Mutating a minibinder against a halobacterial acetyltransferase

The site on ribosomal-protein-alanine N-acetyltransferase from Halobacteria posed a mixed chemical problem: strand backbones able to hydrogen bond lay among hydrophobic side chains and loops rich in aspartate and proline. A 65-residue minibinder met this surface with a helix, a loop and a short terminal strand. All structures were modelled, and every statement about binding is a prediction drawn from those models, not a measurement.

Target sequence: MTVRAATRADLPALRALHGLLDAPVPDLFDDLPPGVTLVSTADGVPVGYIHSFTGEVAHVAELVVAPAHRREGRGRRLFLAVLARLRREGCRAAELVVAAENTSAQALYEELGFAADERLEDYYGSADGAEVGDAVRYRLQL

Starting binder: MTAEEVKEEILKLYEEGRYKDVIKLVKDYKREKPPEEDYKEVIRFIIWNLPNFPFEGLFPLQVKV

Folding the sequences together gives this model.
Amino acid sequence: MTVRAATRADLPALRALHGLLDAPVPDLFDDLPPGVTLVSTADGVPVGYIHSFTGEVAHVAELVVAPAHRREGRGRRLFLAVLARLRREGCRAAELVVAAENTSAQALYEELGFAADERLEDYYGSADGAEVGDAVRYRLQL
Amino acid sequence: MTAEEVKEEILKLYEEGRYKDVIKLVKDYKREKPPEEDYKEVIRFIIWNLPNFPFEGLFPLQVKV
């Protein structure tokens, strides 16, 4: 399946896919953001994307596949592709943050080679906040 | 704090290399329940105006696959 770098022509499709997320990075695709955005295409049309901010430690932020195209391995291919691209960009590591109770997501990231690096207590809020919950930071050396 | 005051403090902290303090400030601002447009303005400011900002921990990975 074809995975390629996003272009400005992809922005309408990226915005539609972005809208599927529960808590997306606000207005990420008003234009092509800094970092790496890769798209998975069907007949030249983006049906999924992954976005990572770059740096010495890259921060993987969003991964989306359109409902009609799920369970075809596109998510895994996007993830592997962005990791390869981040390595070529010179990033030393990639990181991501996931809710501590989401054990199925954690198992997937471990399968991709990520290792738990730190438990982040009260990540989603303070004791007096509306959101309470721990997260786990995962890291993969590139 | 207003969005403008938050952005001014973010820039000050960023120029001092205090990136973790920027992240804390943004999380504290979100807990204040600002108008959604003001929060988005702050996030856009970071993304588009702060080159090489390390987004460590600011956004949990959002996945729909």
């Amino acid at each position: 399946m074809t995975v390629r770098a996003a272009t400005r022509a992809d922005l309408p499709a990226l915005r539609a896919l972005h809208g599927l997320l529960d808590a997306p990075v606000p207005d990420l695709f008003d234009d092509l953001p800094p970092g790496v955005t890769l798209v998975s295409t069907a007949d030249g049309v983006p049906v999924g994307y992954i976005h990572s901010f770059t740096g010495e430690v890259a921060h993987v932020a969003e991964l989306v596949v359109a409902p009609a195209h799920r369970r075809e391995g596109r998510g895994r291919r996007l993830f592997l592709a962005v990791l390869a691209r981040l390595r070529r960009e010179g990033c030393r590591a990639a990181e991501l943050v996931v809710a501590a109770e989401n054990t199925s997501a954690q198992a997937l990231y471990e399968e991709l080679g990520f290792a738990a690096d730190e438990r982040l207590e009260d990540y989603y809020g303070s004791a007096d906040g509306a959101e309470v919950g721990d997260a786990v930071r995962y890291r993969l050396q590139l | 704090m207003t969005a403008e005051e938050v952005k001014e403090e973010i820039l000050k902290l960023y120029e001092e290399g205090r990136y973790k303090d920027v992240i804390k400030l943004v999380k504290d601002y979100k807990r204040e329940k600002p108008p959604e447009e003001d929060y988005k303005e702050v996030i856009r400011f970071i993304i588009w105006n702060l080159p090489n900002f390390p987004f460590e921990g600011l956004f949990p990975l959002q996945v729909k696959v």

Each mutant was compared with its parent, the best design up to that point. Mutations always refer to the binder.

F59R replaced a loop phenylalanine that rested against target V25 and F53. Predicted affinity fell. The arginine kept a backbone hydrogen bond to target H59 and bonded to the backbone of target A23 and P24, but lost F53. The new polar contacts apparently could not replace the ring's hydrophobic packing.

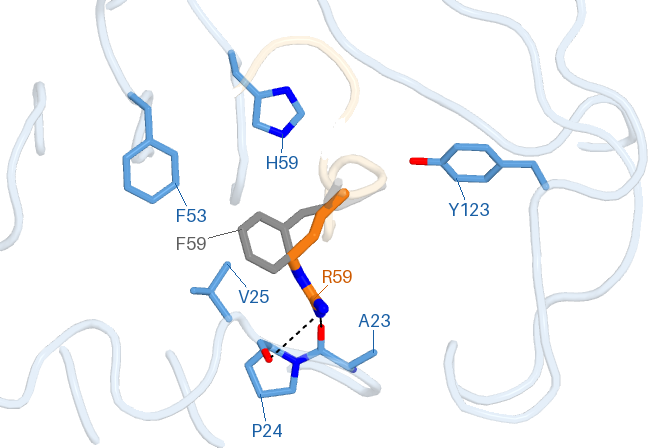
F59R beside target A23, P24, V25, F53 and H59, with the old side chain gray, the new one orange and target residues blue. Each close-up shows one of several predicted models, with close polar atoms joined by dashes; the discussion ignores those that don't recur across predictions.

L61I altered a loop leucine nestled among target V60, A61, E62, F79, L96 and Y109. Predicted affinity held steady, and the parent was kept. Isoleucine preserved all of these contacts except E62, along with the backbone bond to target V97, suggesting that this largely hydrophobic pocket tolerated either branching pattern.

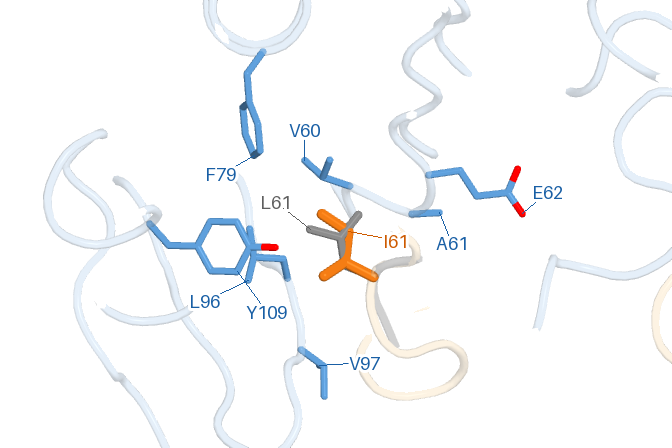
L61I among target V60, A61, F79, L96 and Y109.

K64D reversed the charge of a strand lysine that touched target L21 and formed a salt bridge with target D22. The mutation lowered predicted affinity. Aspartate maintained the backbone pairing and found a salt bridge with target R70, which probably did not repay the loss of both original side-chain contacts.

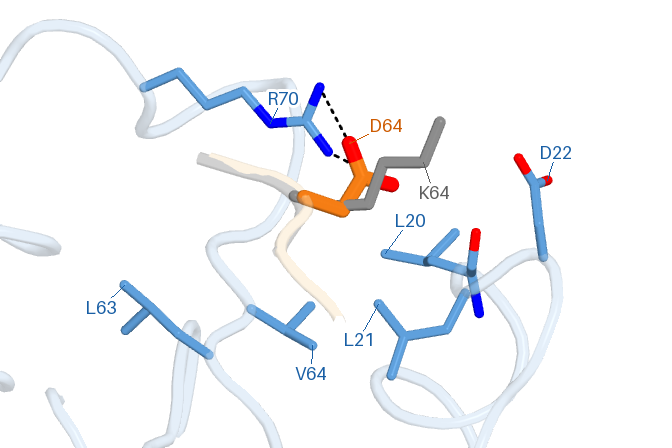
K64D with target L21, D22 and R70.

F55M exchanged a loop phenylalanine lying against target F53 and H59 for methionine. Predicted affinity rose, and this mutant became the parent. Methionine retained only F53, while elsewhere binder K27 bonded to the backbone of target Y123, binder K40 paired with target D27, and some loop contacts disappeared. A flexible side chain may have let the binder settle more favorably overall.

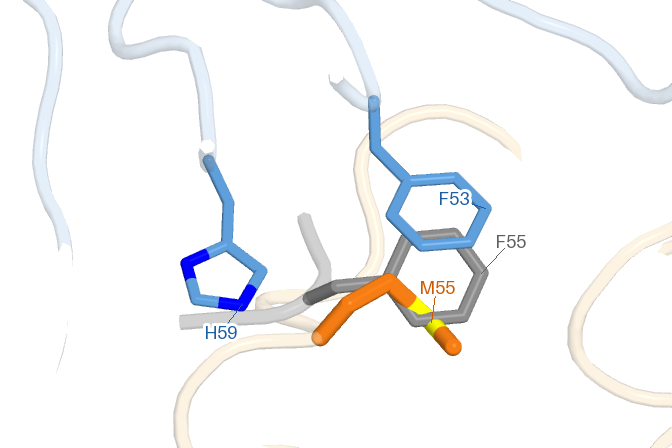
F55M next to target F53 and H59.

K40R changed the third-helix lysine that now formed a salt bridge with target D27. With predicted affinity essentially unchanged, lysine stayed. Arginine kept the bridge and added contact with target P26, so the two cations seemed interchangeable here.

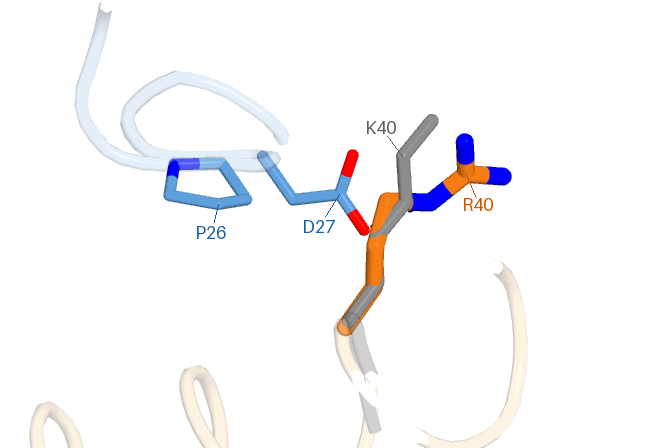
K40R near target P26 and D27.

V63Y put tyrosine in place of a strand valine that leaned on target L63. Predicted affinity fell sharply. The tyrosine still touched L63 and also reached target A105, so the contacts alone did not explain the loss. A large, rigid ring may have been difficult to fit beside the paired strands.

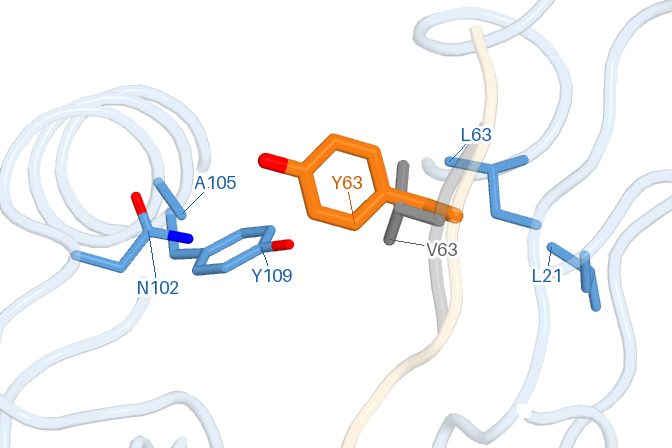
V63Y amid target L63, A105 and Y109.

E56M+V63Q replaced that same valine and a loop glutamate, which touched target H59 and V97 near the like-charged target E95. The pair left predicted affinity about level and was not adopted. Methionine added packing against target E95 and R137, and glutamine hydrogen bonded to target Y109. Any relief of charge repulsion might have been offset by the cost of burying an amide, but the two effects were not separated.

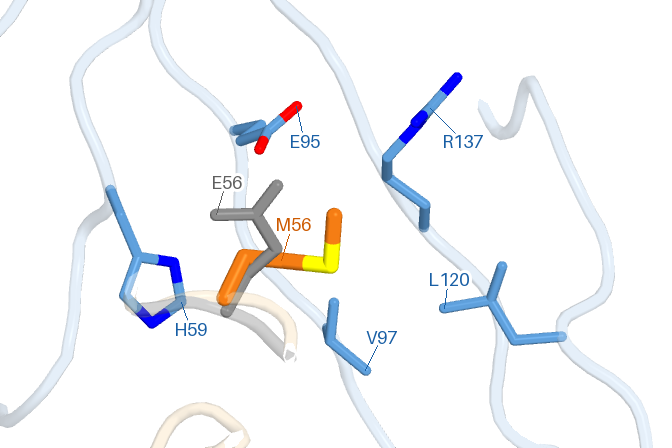
E56M with target H59, E95, V97 and R137.

K40I removed the charge from the helix residue paired with target D27. Predicted affinity scarcely moved, and the parent stood. Isoleucine lay against target P26 and D27, while binder R44 gained a salt bridge to target D30. The lysine's bridge thus appeared dispensable, or at least replaceable.

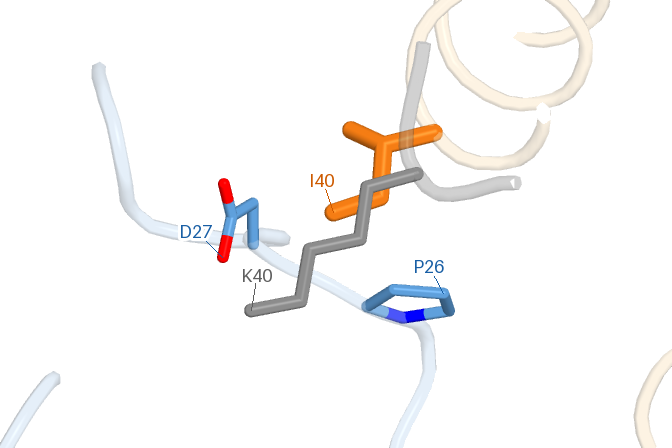
K40I alongside target P26 and D27.

F59S+L61E made two loop residues polar: the phenylalanine covering target V25 and P26, and the leucine in the pocket lined by target V60, L96 and Y109. A large fall in predicted affinity followed. The mutant could not be placed reliably on the target, so its contacts were unknown. Losing the ring and burying a carboxylate were both plausible costs, though neither could be singled out.

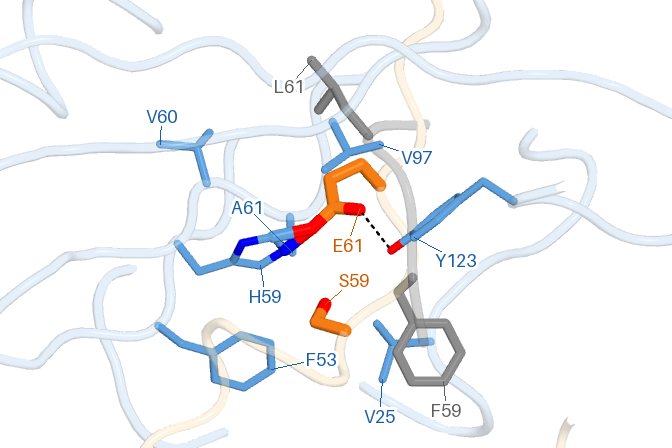
F59S+L61E with target V25, F53, V60, A61 and V97.

I47V+V65N shortened a third-helix isoleucine touching target P34 and F53, and replaced the binder's terminal valine, which touched target L63 and V65. Predicted affinity rose, and both mutations joined F55M in the parent. The new valine contacted only target F53, and the asparagine only target V65. These sparser contacts offered no clear explanation, and the pair did not reveal which mutation mattered.

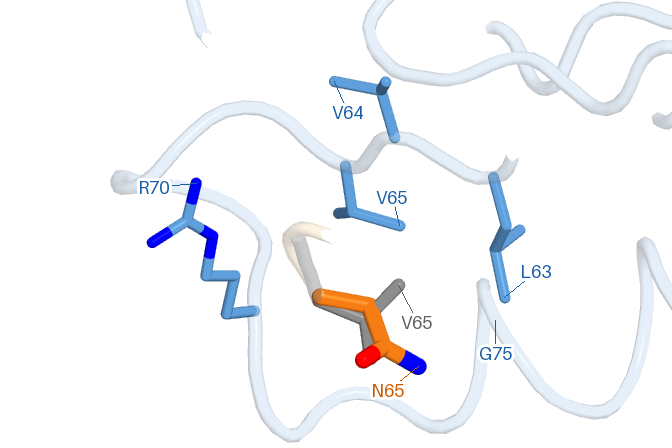
Binder V65N near target L63, V65 and R70.

K40F introduced a ring where the lysine, in this parent, touched only target P26. This time predicted affinity fell. Phenylalanine met the same proline, leaving the cause uncertain. Since isoleucine had been tolerated in the earlier parent, the ring's bulk or shape was a likelier problem than the missing charge.

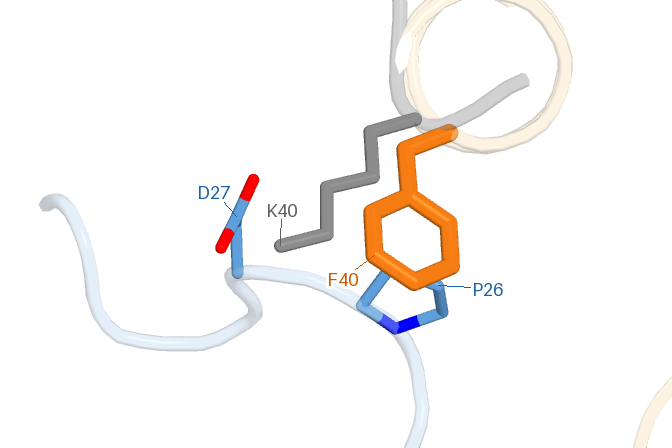
K40F beside target P26 and D27.

G57W placed tryptophan at a loop glycine that only grazed target Y123. The result was a fall in predicted affinity. Although the indole packed against target L120 and Y123, the loop may have depended on backbone conformations that glycine adopts more easily than other residues.

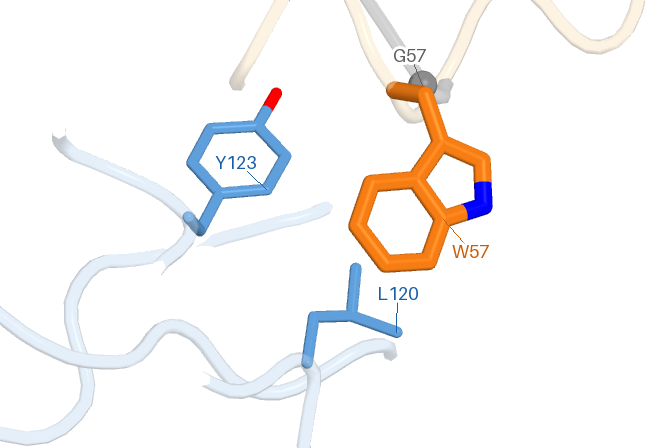
G57W next to target L120 and Y123.

L58F enlarged the neighboring loop leucine, which also had only glancing contact with target Y123. Predicted affinity dropped steeply. Phenylalanine engaged Y123 no more closely, so direct contacts did not account for the drop. The ring might instead have disturbed the binder's own packing or the shape of its loop.

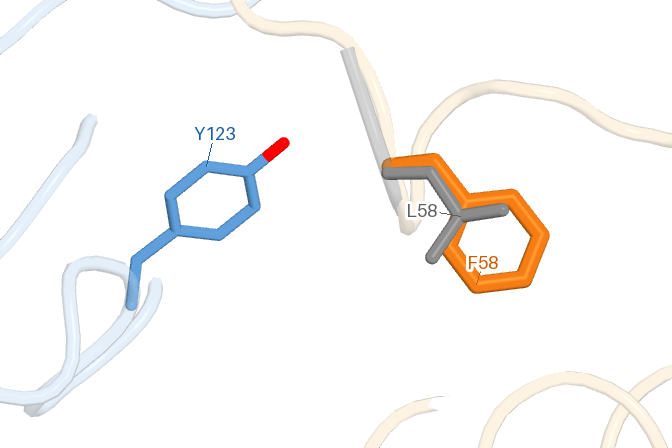
L58F with target Y123.

V63M lengthened the strand valine resting on target L63. No appreciable change in predicted affinity resulted, and valine was retained. Methionine reached target A105, as tyrosine had, but without the penalty. Together with the glutamine mutant, this suggested that there was room for a flexible chain but not for a bulky ring.

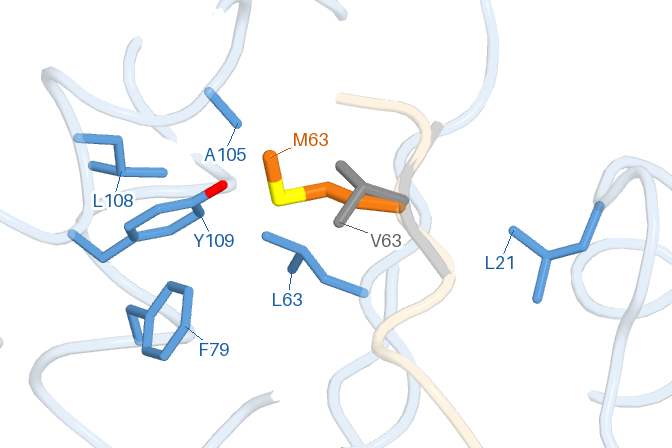
V63M among target L63, A105 and Y109.

V47M extended the helix valine that sat against target F53. Predicted affinity fell. Methionine kept F53 and recovered the contact with target P34 once made by isoleucine. Reaching that proline evidently did not ensure a benefit, and a compact residue may have allowed the helix to seat better.

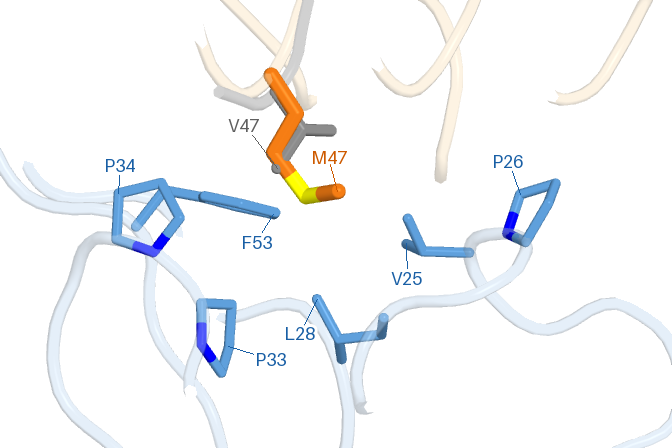
V47M near target P34 and F53.

W48E substituted glutamate for the third-helix tryptophan spread across target L28, P33 and P34. The substitution brought predicted affinity down. Glutamate made no persistent contact with the target. The likely cost was the loss of broad packing between the indole and the prolines, perhaps compounded by placing a negative charge near an acidic loop.

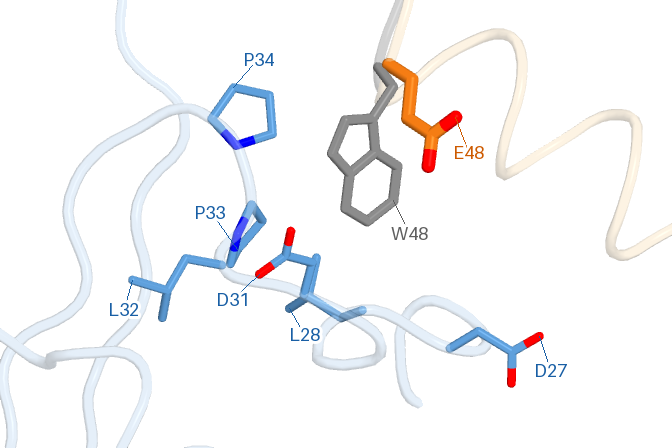
W48E beside target L28, D31, P33 and P34.

N65I returned a hydrophobic side chain to the binder's terminus, where asparagine touched target V65. Predicted affinity stayed much the same, so asparagine remained. Isoleucine added contact with target L63 to no evident advantage. This tolerance hinted that I47V had contributed more to the earlier paired gain, although it was never tested alone.

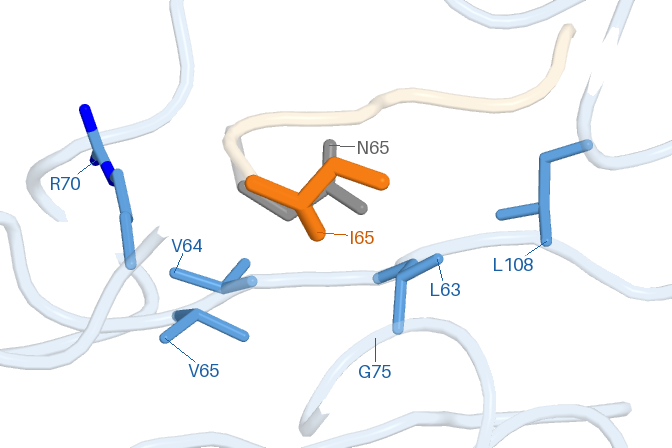
Binder N65I with target L63, V65 and R70.

M55W+P60M changed the loop methionine, by then touching target F53 and H59, and the proline lying against target V97, Y123 and Y124. Together they lowered predicted affinity. Tryptophan kept the same partners, while the new methionine extended to target V98 and A99. Crowding at position 55 or loss of the proline's rigidity could have outweighed the added packing.

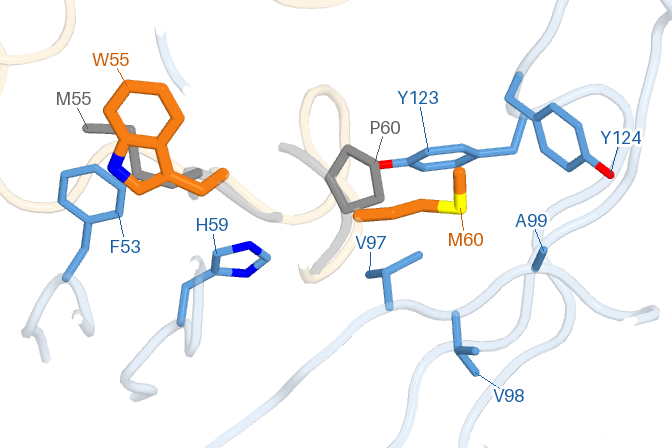
M55W+P60M amid target F53, H59, V97, Y123 and Y124.

E56Y replaced the loop glutamate that contacted target H59 and V97 close to the acidic target E95. Predicted affinity rose, and the mutation was carried forward. Tyrosine packed against target E95, V97, L120 and R137, hydrogen bonded to R137, and kept the backbone bond to target Y123. Methionine had also removed the charge without a gain, albeit alongside V63Q, so the ring and its hydrogen bond probably contributed beyond relieving repulsion.

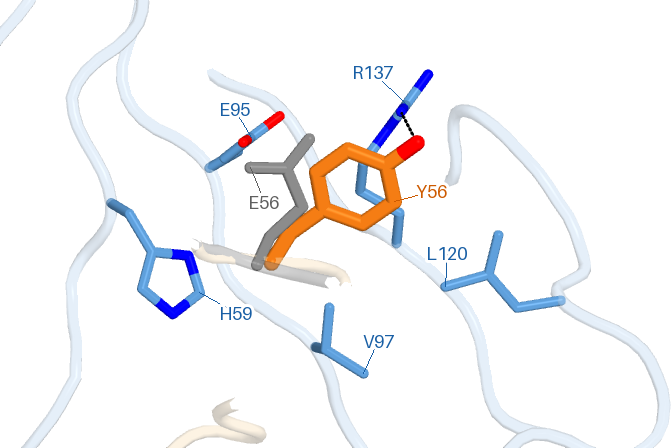
E56Y among target E95, V97, L120 and R137.

The best design overall was I47V+F55M+E56Y+V65N. Its predicted affinity was far above that of the starting binder, and its interface was modelled with confidence.

Final binder: MTAEEVKEEILKLYEEGRYKDVIKLVKDYKREKPPEEDYKEVIRFIVWNLPNFPMYGLFPLQVKN

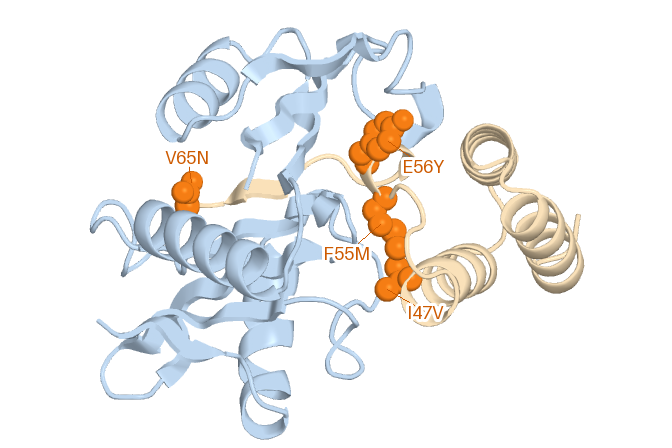
The whole final complex, with the target pale blue, the binder pale orange and the side chains at I47V, F55M, E56Y and V65N as orange spheres.

Taken together, the predictions favored a binder that paired its backbone with the target's strands through residues 61, 62 and 64, supported by well-fitted hydrophobic side chains. Binder position 61 suited leucine or isoleucine in the pocket around target V60, L96 and Y109. Position 59 suited phenylalanine over target V25, and position 48 tryptophan against target P33 and P34. Near target F53, the best design used a compact valine at 47 and a flexible methionine at 55. Among polar contacts, the predictions favored tyrosine at 56, facing target E95 and R137, and lysine at 64, facing target D22.

Binder positions 40, 63 and 65 accepted both polar and aliphatic residues. The predictions disfavored the aromatic substitutions tried at 40, 57, 58 and 63, acids at 48 and 64, arginine at 59, and making 59 and 61 polar together. Added contacts alone were a poor guide, because larger side chains often reached more of the target without raising predicted affinity.